Student: How does the starting design, a 72-residue minibinder, sit on its target, a uroporphyrinogen-III C-methyltransferase from Sphaerotilaceae?

Target: MNAFPETPYLLADPSRYGHVTLLGAGPGDPELLTIKAAKALQRSSLVLYDHLVSEEILALAPATAERLYVGKQASRHALPQEQIIELMLRLARSGRSLVRLKGGDGYIFGRGGEEAIALAEAGVPFSVIPGLSAAQGAGASAGIPLTHRDHAGALVFATGHLRSDRQAVDLDWEALARPRQTLVIYMGVGTLPVICRELVAHGLAADTPAAIVERATMPDERCLTGTVTTLPMLAAQQKVRTPALIVIGSVVGLRPLLAQRRRETNELEACA

Starting binder: GVEDNLPEGYYLVEETDDLTKEEAIEMIKNGEAYLIGYDEENDILYVFDYEKGAMYAFEGDKVYVYEYDDDY

Predicted structure:
């Protein structure tokens, strides 16, 4: 199946290029879209999206809007980012304005910076609409404040994604293992044993509370809690699904109090 | 089977006989692998190889190597 439209012809005059909106769709719940994001979707005629964007969010685009999926194919291989960028450039140069719709926030482990640089270098007009990042959604929905004056004065986002050459995760482990900070790992389920081993080897207490928030903000969300040393086994035994975030720090210990309070509120609201 | 115990997202990348359960246990003792689990009923050992970044499942004389799709 051809995932791309027929090749458009290119316009000679850059003043006639389409405008590209790099748009953050938030962590999953459609009600967590920004107002600006929702309005941009409602005005769109062409939307490029991946598997992290729900049908409910896509439905905000007009029925007449063309929707192009640029995520994983049937073979489970993602398109190279360069091909996605080339497609955006070709569509814009043909005079088509489009929305590049990304889960979370495109500038936070979404490769939106690479897309923006390519658009700028090609003279394509563009704008960026931020979204709530998955970490913000996960913290709110799972009852885990990411900072707290008695627990964490700093918040660090890091990725657990392997480099393209399959080398081990190469992070500044000493900086990530510091006390009194919350570490949120994006795309870290597959490398969780490495991440946890390195953190402990670089000084993080072996019993540091840790959580996995699976499918944050969605109806089927799960939160699994353990310690930095038990979390890799827990993830495998509980068959954690993607997308999932790893939260490491003493703030995870606040969940029993805060999730109970949120559950009481939700039970009253649900009444069903 | 081996895949009955695996989370969604793991995919097979290699089938080999280059490593034994005894060698995997030694790797765990030496800090070279992390014990994920053991299925006692089917005698399947699951370990994560730190250097390779991959899950190894040991069933009988066969070793199945899995990687995880964590793409965002």
């Amino acid at each position: 199946m051809n995932a791309f439209p027929e090749t458009p012809y290119l316009l000679a005059d850059p003043s006639r290029y389409g405008h590209v909106t790099l748009l953050g769709a938030g962590p999953g719940d459609p009600e967590l879209l920004t107002i600006k994001a929702a309005k941009a979707l409602q005005r769109s005629s062409l939307v490029l999206y991946d598997h992290l964007v729900s049908e409910e969010i896509l439905a905000l685009a007009p029925a007449t809007a063309e929707r192009l999926y640029v995520g994983k194919q049937a073979s489970r291989h993602a398109l190279p980012q360069e091909q996605i960028i080339e497609l955006m450039l070709r569509l814009a140069r043909s005079g088509r304005s489009l929305v590049r719709l990304k889960g979370g926030d495109g500038y936070i482990f979404g490769r939106g910076g690479e897309e923006a640089i390519a658009l700028a270098e090609a003279g394509v007009p563009f704008s960026v609409i931020p979204g709530l990042s998955a970490a913000q959604g996960a913290g709110a929905s799972a009852g885990i404040p990411l900072t707290h004056r008695d627990h964490a004065g700093a918040l660090v986002f890091a990725t657990g994604h392997l480099r393209s050459d399959r080398q081990a995760v190469d992070l500044d482990w000493e900086a990530l293992a510091r006390p009194r900070q919350t570490l949120v790992i994006y795309m870290g389920v597959g490398t969780l044993p490495v991440i946890c081993r390195e953190l402990v080897a670089h000084g993080l207490a072996a019993d540091t509370p840790a959580a996995i928030v699976e499918r944050a903000t969605m109806p089927d969300e799960r939160c699994l809690t353990g310690t930095v040393t038990t979390l890799p086994m827990l993830a495998a035994q509980q068959k954690v699904r993607t997308p999932a975030l790893i939260v490491i720090g003493s703030v995870v210990g606040l969940r029993p109090l805060l999730a109970q309070r949120r559950r009481e509120t939700n039970e009253l609201e649900a009444c069903a | 089977g081996v895949e009955d115990n695996l989370p969604e997202g793991y995919y097979l990348v290699e089938e080999t006989d280059d490593l034994t359960k005894e060698e995997a246990i030694e790797m765990i003792k030496n800090g070279e692998a992390y014990l994920i689990g053991y299925d006692e009923e089917n005698d399947i050992l699951y370990v994560f190889d730190y250097e390779k970044g991959a899950m190894y499942a040991f069933e009988g004389d066969k070793v199945y190597v899995y990687e995880y799709d964590d793409d965002y």

Tutor: The binder's Y34, F48 and Y50 cover a helical patch of the target made of P193, V194, R197, P232 and M233. Its tail, E67 to Y72, meets the target's R166, K72, R76 and M187 to G190. Every structure and binding effect here is predicted by computation rather than measured. Each step mutates the template, the best binder so far.

Student: What does I28V+G37P+Y72Q do?

Tutor: It ranks far worse. The binder's I28 and G37 have no lasting target contact, while Y72 rests on the target's M187. The variant has no reliable pose. Proline may disrupt the second strand by removing a backbone hydrogen-bond donor, but the mutations aren't tested separately.

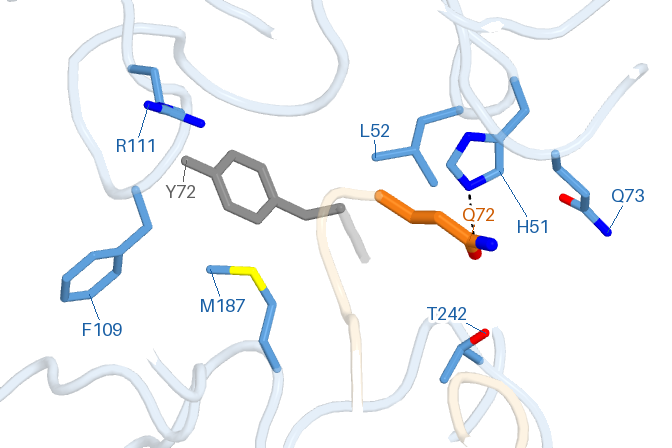
Y72Q near the target's H51 and M187, with the old side chain gray, the new one orange and target residues blue. Only one of the repeated predictions is pictured each time, with dashes for its possible hydrogen bonds; only those that persist from model to model count as bonds in the text.

Student: And Y34W+E67D+Y72E?

Tutor: Predicted affinity is far lower, and the binder's placement is uncertain. Its Y34 lies against the target's P193, P232 and M233 and hydrogen-bonds to the backbone of T229 and M233. Tryptophan is bulkier and lacks the hydroxyl. E67D also shortens the acid paired with the target's R166, and Y72E puts a charge where a ring meets M187. Any of these could contribute.

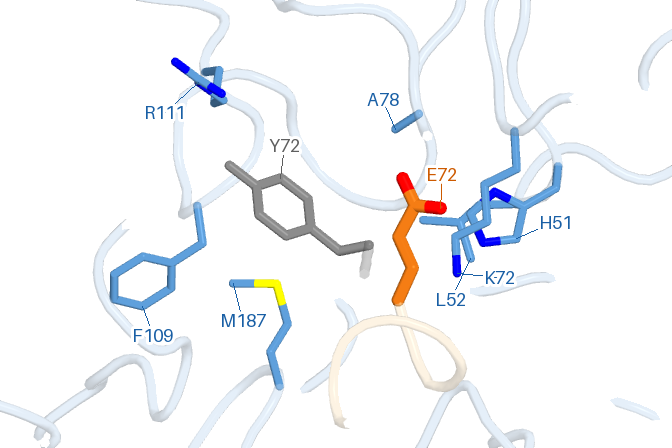
Y72E with the target's H51, K72 and M187.

Student: What about Y72F alone?

Tutor: It ranks about the same, so the template stays. This tail residue leaves the target's M187 and forms a hydrogen bond to T242 through its own backbone. The binder's E67 also loses its salt bridge. The tyrosine hydroxyl appears dispensable here.

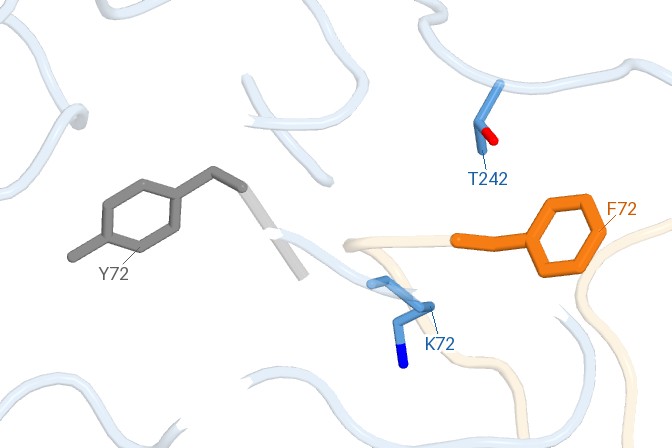
Y72F with the target's K72 and T242.

Student: How does Y34F+G53K+E67F fare?

Tutor: It is expected to be a far weaker binder. Y34F keeps the ring but drops the hydroxyl that bonds to the target's backbone. G53K adds a long, positive side chain where glycine only brushes the target's L162, and E67F removes the charge facing R166. No dependable pose emerges to show which matters.

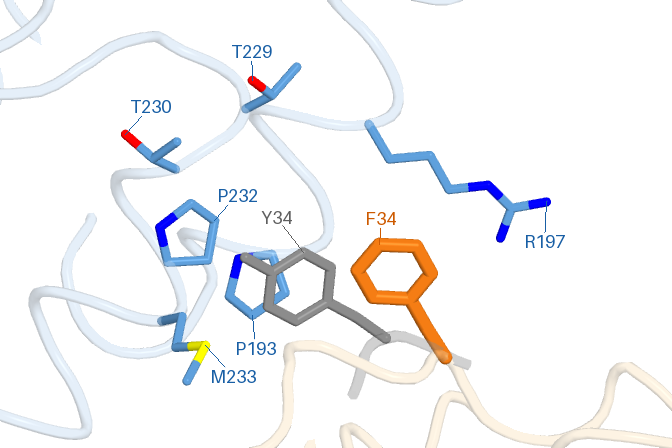
Y34F with the target's P193, T229, P232 and M233.

Student: What happens with P7V+E8D?

Tutor: The predicted effect is negative. In this binder loop, P7 rests on the target's K239 and E8 grazes V240 and R241. Replacing proline may loosen the loop, though that is a guess, since two residues change and the variant's pose is unclear.

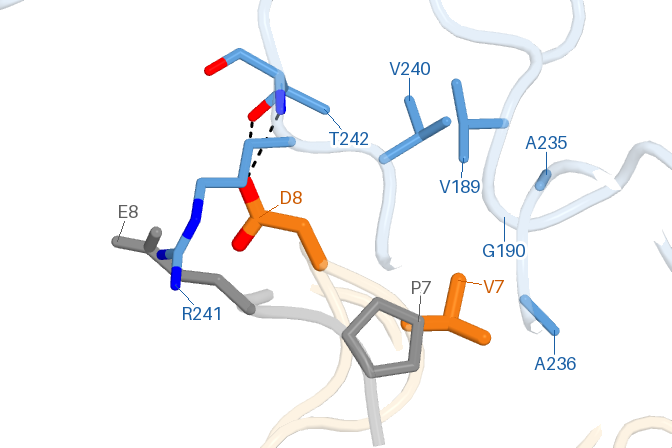
P7V+E8D near the target's A236, V240 and R241.

Student: And Y50V?

Tutor: That ranks worse. The binder's Y50 reaches from a loop across the target's P193, V194 and R197. The variant can't be placed reliably, but valine is probably too short to cover that surface, despite being hydrophobic.

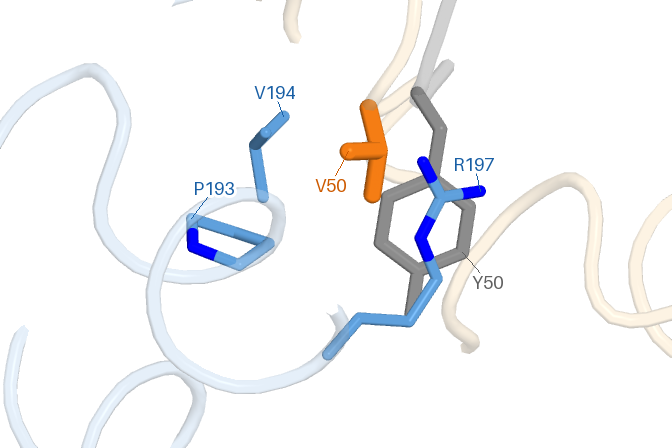
Y50V with the target's P193, V194 and R197.

Student: What does P7S+Y50Q+E67D give?

Tutor: Lower predicted affinity, with no trustworthy pose. The binder gives up the proline on the target's K239, the ring over P193, V194 and R197, and some reach toward R166. This fits a preference for a ring at position 50, although Y50Q isn't isolated.

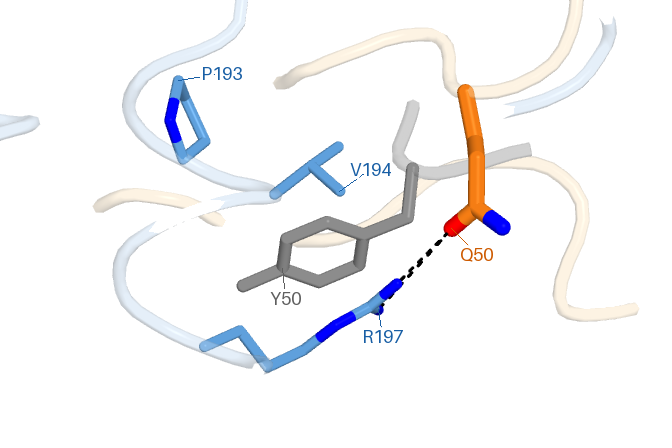
Y50Q with the target's P193, V194 and R197.

Student: How about P7K+I36V+Y68P?

Tutor: The design ranks far worse and its position is unresolved. The binder's Y68 lies on the target's V189, G190 and T242, so proline removes a broad contact and may distort the fifth strand. P7K also puts a positive charge near the target's K239, and I36V trims a residue that only skims the helix from P232 to Q237. Their effects can't be separated.

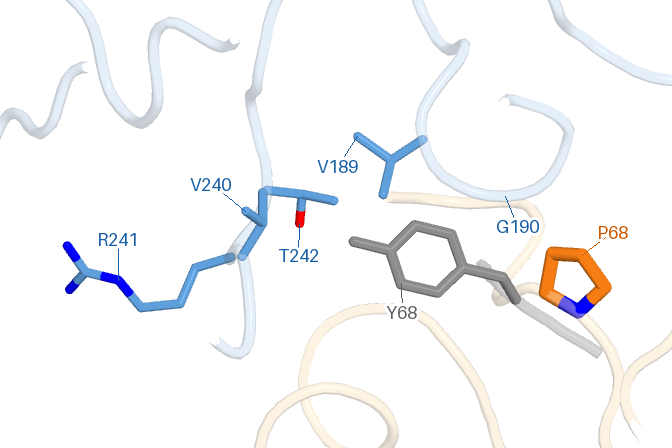
Y68P with the target's V189, G190 and T242.

Student: What is the effect of E67A?

Tutor: Predicted affinity is essentially unchanged, and the template stays. Alanine loses both the packing and the salt bridge with the target's R166, and the binder's D70 slips off V189. The bridge seems to add little, perhaps because water competes for both charges. That makes its loss an unlikely sole cause of the earlier declines.

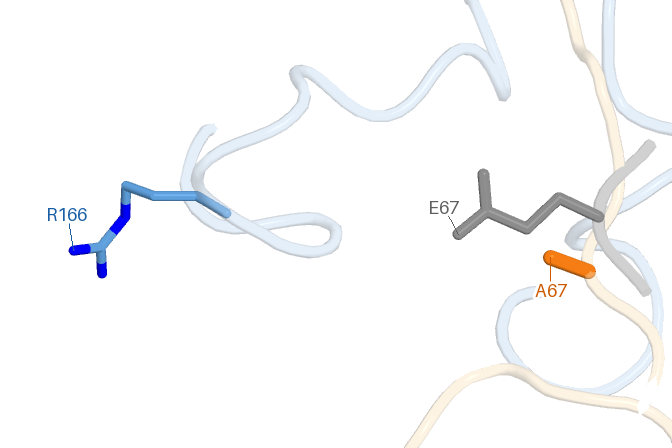
E67A with the target's R166.

Student: And G37L+D70Q?

Tutor: This ranks far better and becomes the template. Where glycine made no lasting contact, L37 extends from the binder's second strand to lie against the target's Q237. The pose shifts, and residue 70 leaves the target's M187 to G190 to rest on H161 and L162, hydrogen-bonding to the L162 backbone.

The binder's E8 now meets the target's R241, and the backbone of D71 bonds to K72. Meanwhile the binder's P7, Y34 and Y68 lose the target's K239, P193 and T242, respectively. Leucine may both add packing and steady the strand, but this step can't divide the credit.

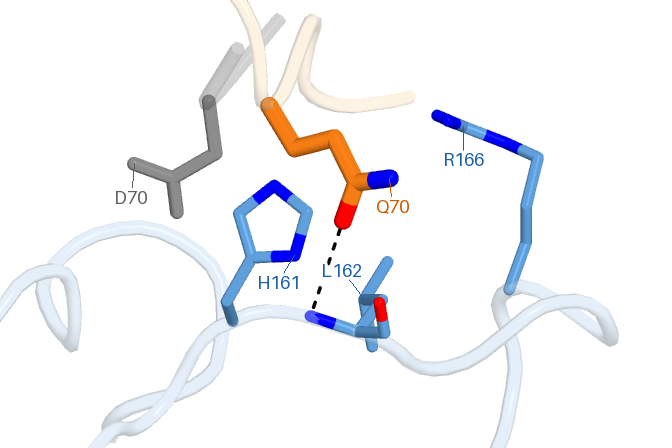
D70Q with the target's H161, L162 and R166.

Student: What does E8D do on this template?

Tutor: It ranks about level and isn't kept. The shorter acid only grazes the target's R241, where glutamate rested against it, so that contact appears to matter little. This hints that P7V drove the earlier decline with P7V+E8D, though the template was different then.

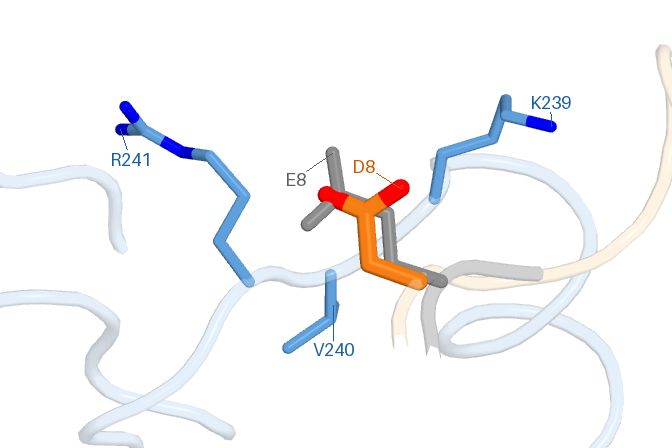
E8D with the target's K239, V240 and R241.

Student: What about I36L?

Tutor: The predicted effect is positive, and it is carried forward. In the shifted pose, the binder's I36 touches the target's A236 and bonds through its backbone to Q237. Leucine loses that bond but covers both P232 and A236. It branches farther from the backbone, which may suit this nonpolar helix face. The binder's Y34 also regains the target's P193, Y11 meets R76, and the backbone of G53 bonds to R166.

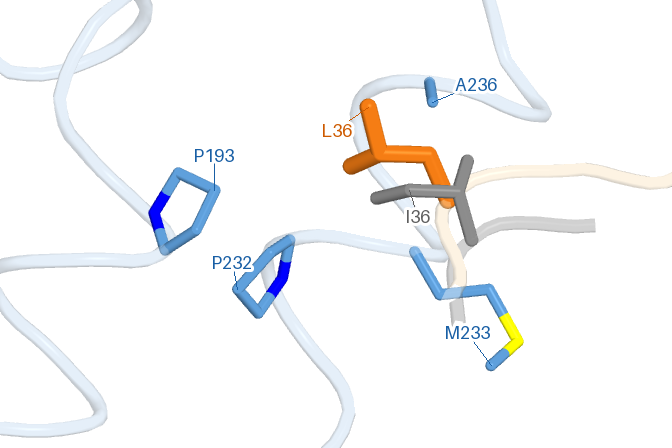
I36L with the target's P193, P232, M233 and A236.

Student: And E8D+Y68H?

Tutor: A far weaker binder is expected, and no pose is convincing. E8D shortens the contact with the target's R241, but alone it was neutral on the previous template, so suspicion falls on Y68H. The binder's Y68 lies on the target's G190, where the lack of a side chain lets a ring approach closely. Smaller, more polar histidine may cover it poorly.

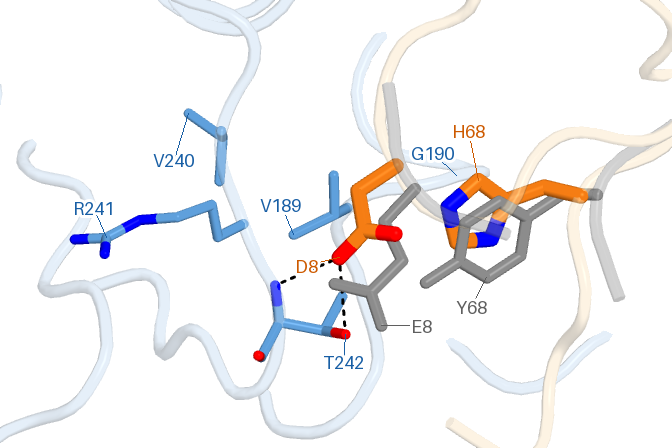
E8D+Y68H with the target's V189, G190 and R241.

Student: How does Y10S+L37I+F48Q come out?

Tutor: Predicted affinity is far lower, with no settled pose. F48Q replaces the third-strand ring on the target's P193 and V194 with a polar amide, a plausible cost. But L37I also reshapes the contact with the target's Q237, and Y10S removes a ring that skims G190 and might support the binder's fold.

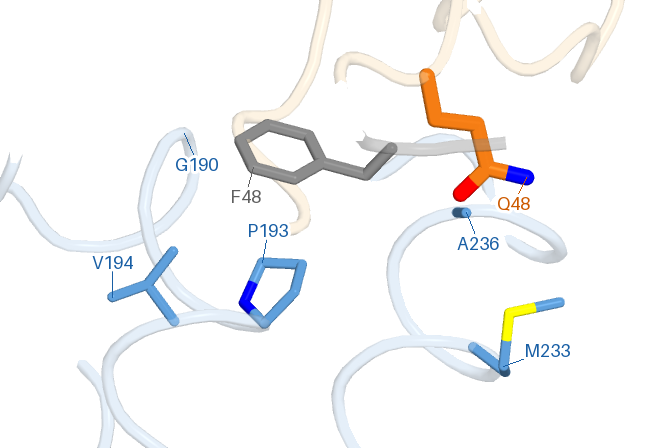
F48Q with the target's G190, P193 and V194.

Student: What about F48Y+G53I+Q70D?

Tutor: It ranks better and becomes the template. The binder's Y48 keeps the ring on the target's P193 and V194 and adds a hydrogen bond to the G190 backbone. I53, on the fourth strand, keeps its backbone bond to the target's R166 and adds hydrophobic contact with L162. The restored D70 retains glutamine's contacts with the target's H161 and L162 and adds a bond from its own backbone to H161, so those contacts don't require glutamine. The binder's Y11 loses the target's R76. No one mutation can claim the gain.

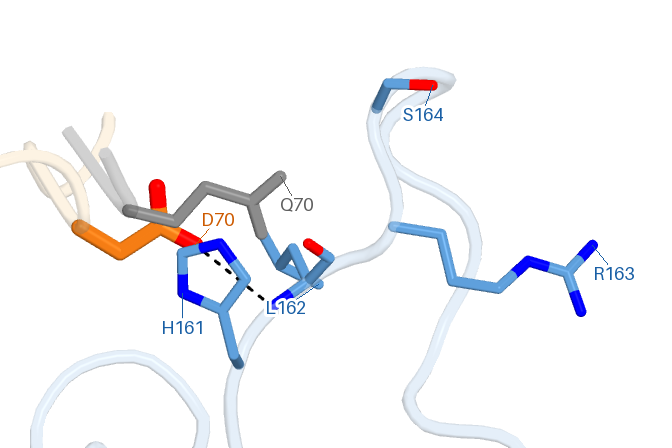
Q70D with the target's H161, L162 and R163.

Student: Which design is best overall?

Tutor: This one, which differs from the start by I36L+G37L+F48Y+G53I. It ranks far better than the starting binder, and its interface is predicted with confidence.

Final binder: GVEDNLPEGYYLVEETDDLTKEEAIEMIKNGEAYLLLYDEENDILYVYDYEKIAMYAFEGDKVYVYEYDDDY

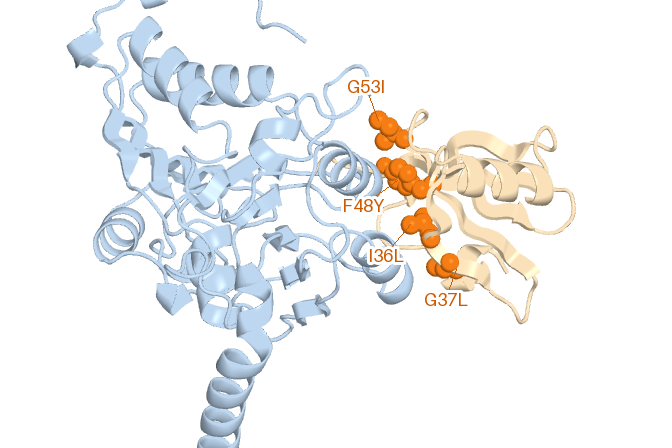
The whole final complex, with the target pale blue, the binder pale orange and side chains that differ from the start as orange spheres.

Student: So what does this target want from a binder?

Tutor: The predictions favor aromatic and hydrophobic cover for its helices, supported by hydrogen bonds to its backbone. That means tyrosines at binder positions 34, 48 and 50 around the target's P193, and leucines at 36 and 37 along A236 and Q237. On the target's loops, they favor Y68 over V189 and G190, with I53 and D70 against L162. The evidence is most direct for L36 and Y50, which were changed singly.

Binder positions 8, 67 and 72 each tolerate the single mutation tried, so the contacts with the target's R241 and R166 at 8 and 67 look secondary. The predictions argue against shrinking Y50 and, less directly, against replacing P7 or Y34, putting smaller polar residues at 48 or 68, or introducing proline into the strands.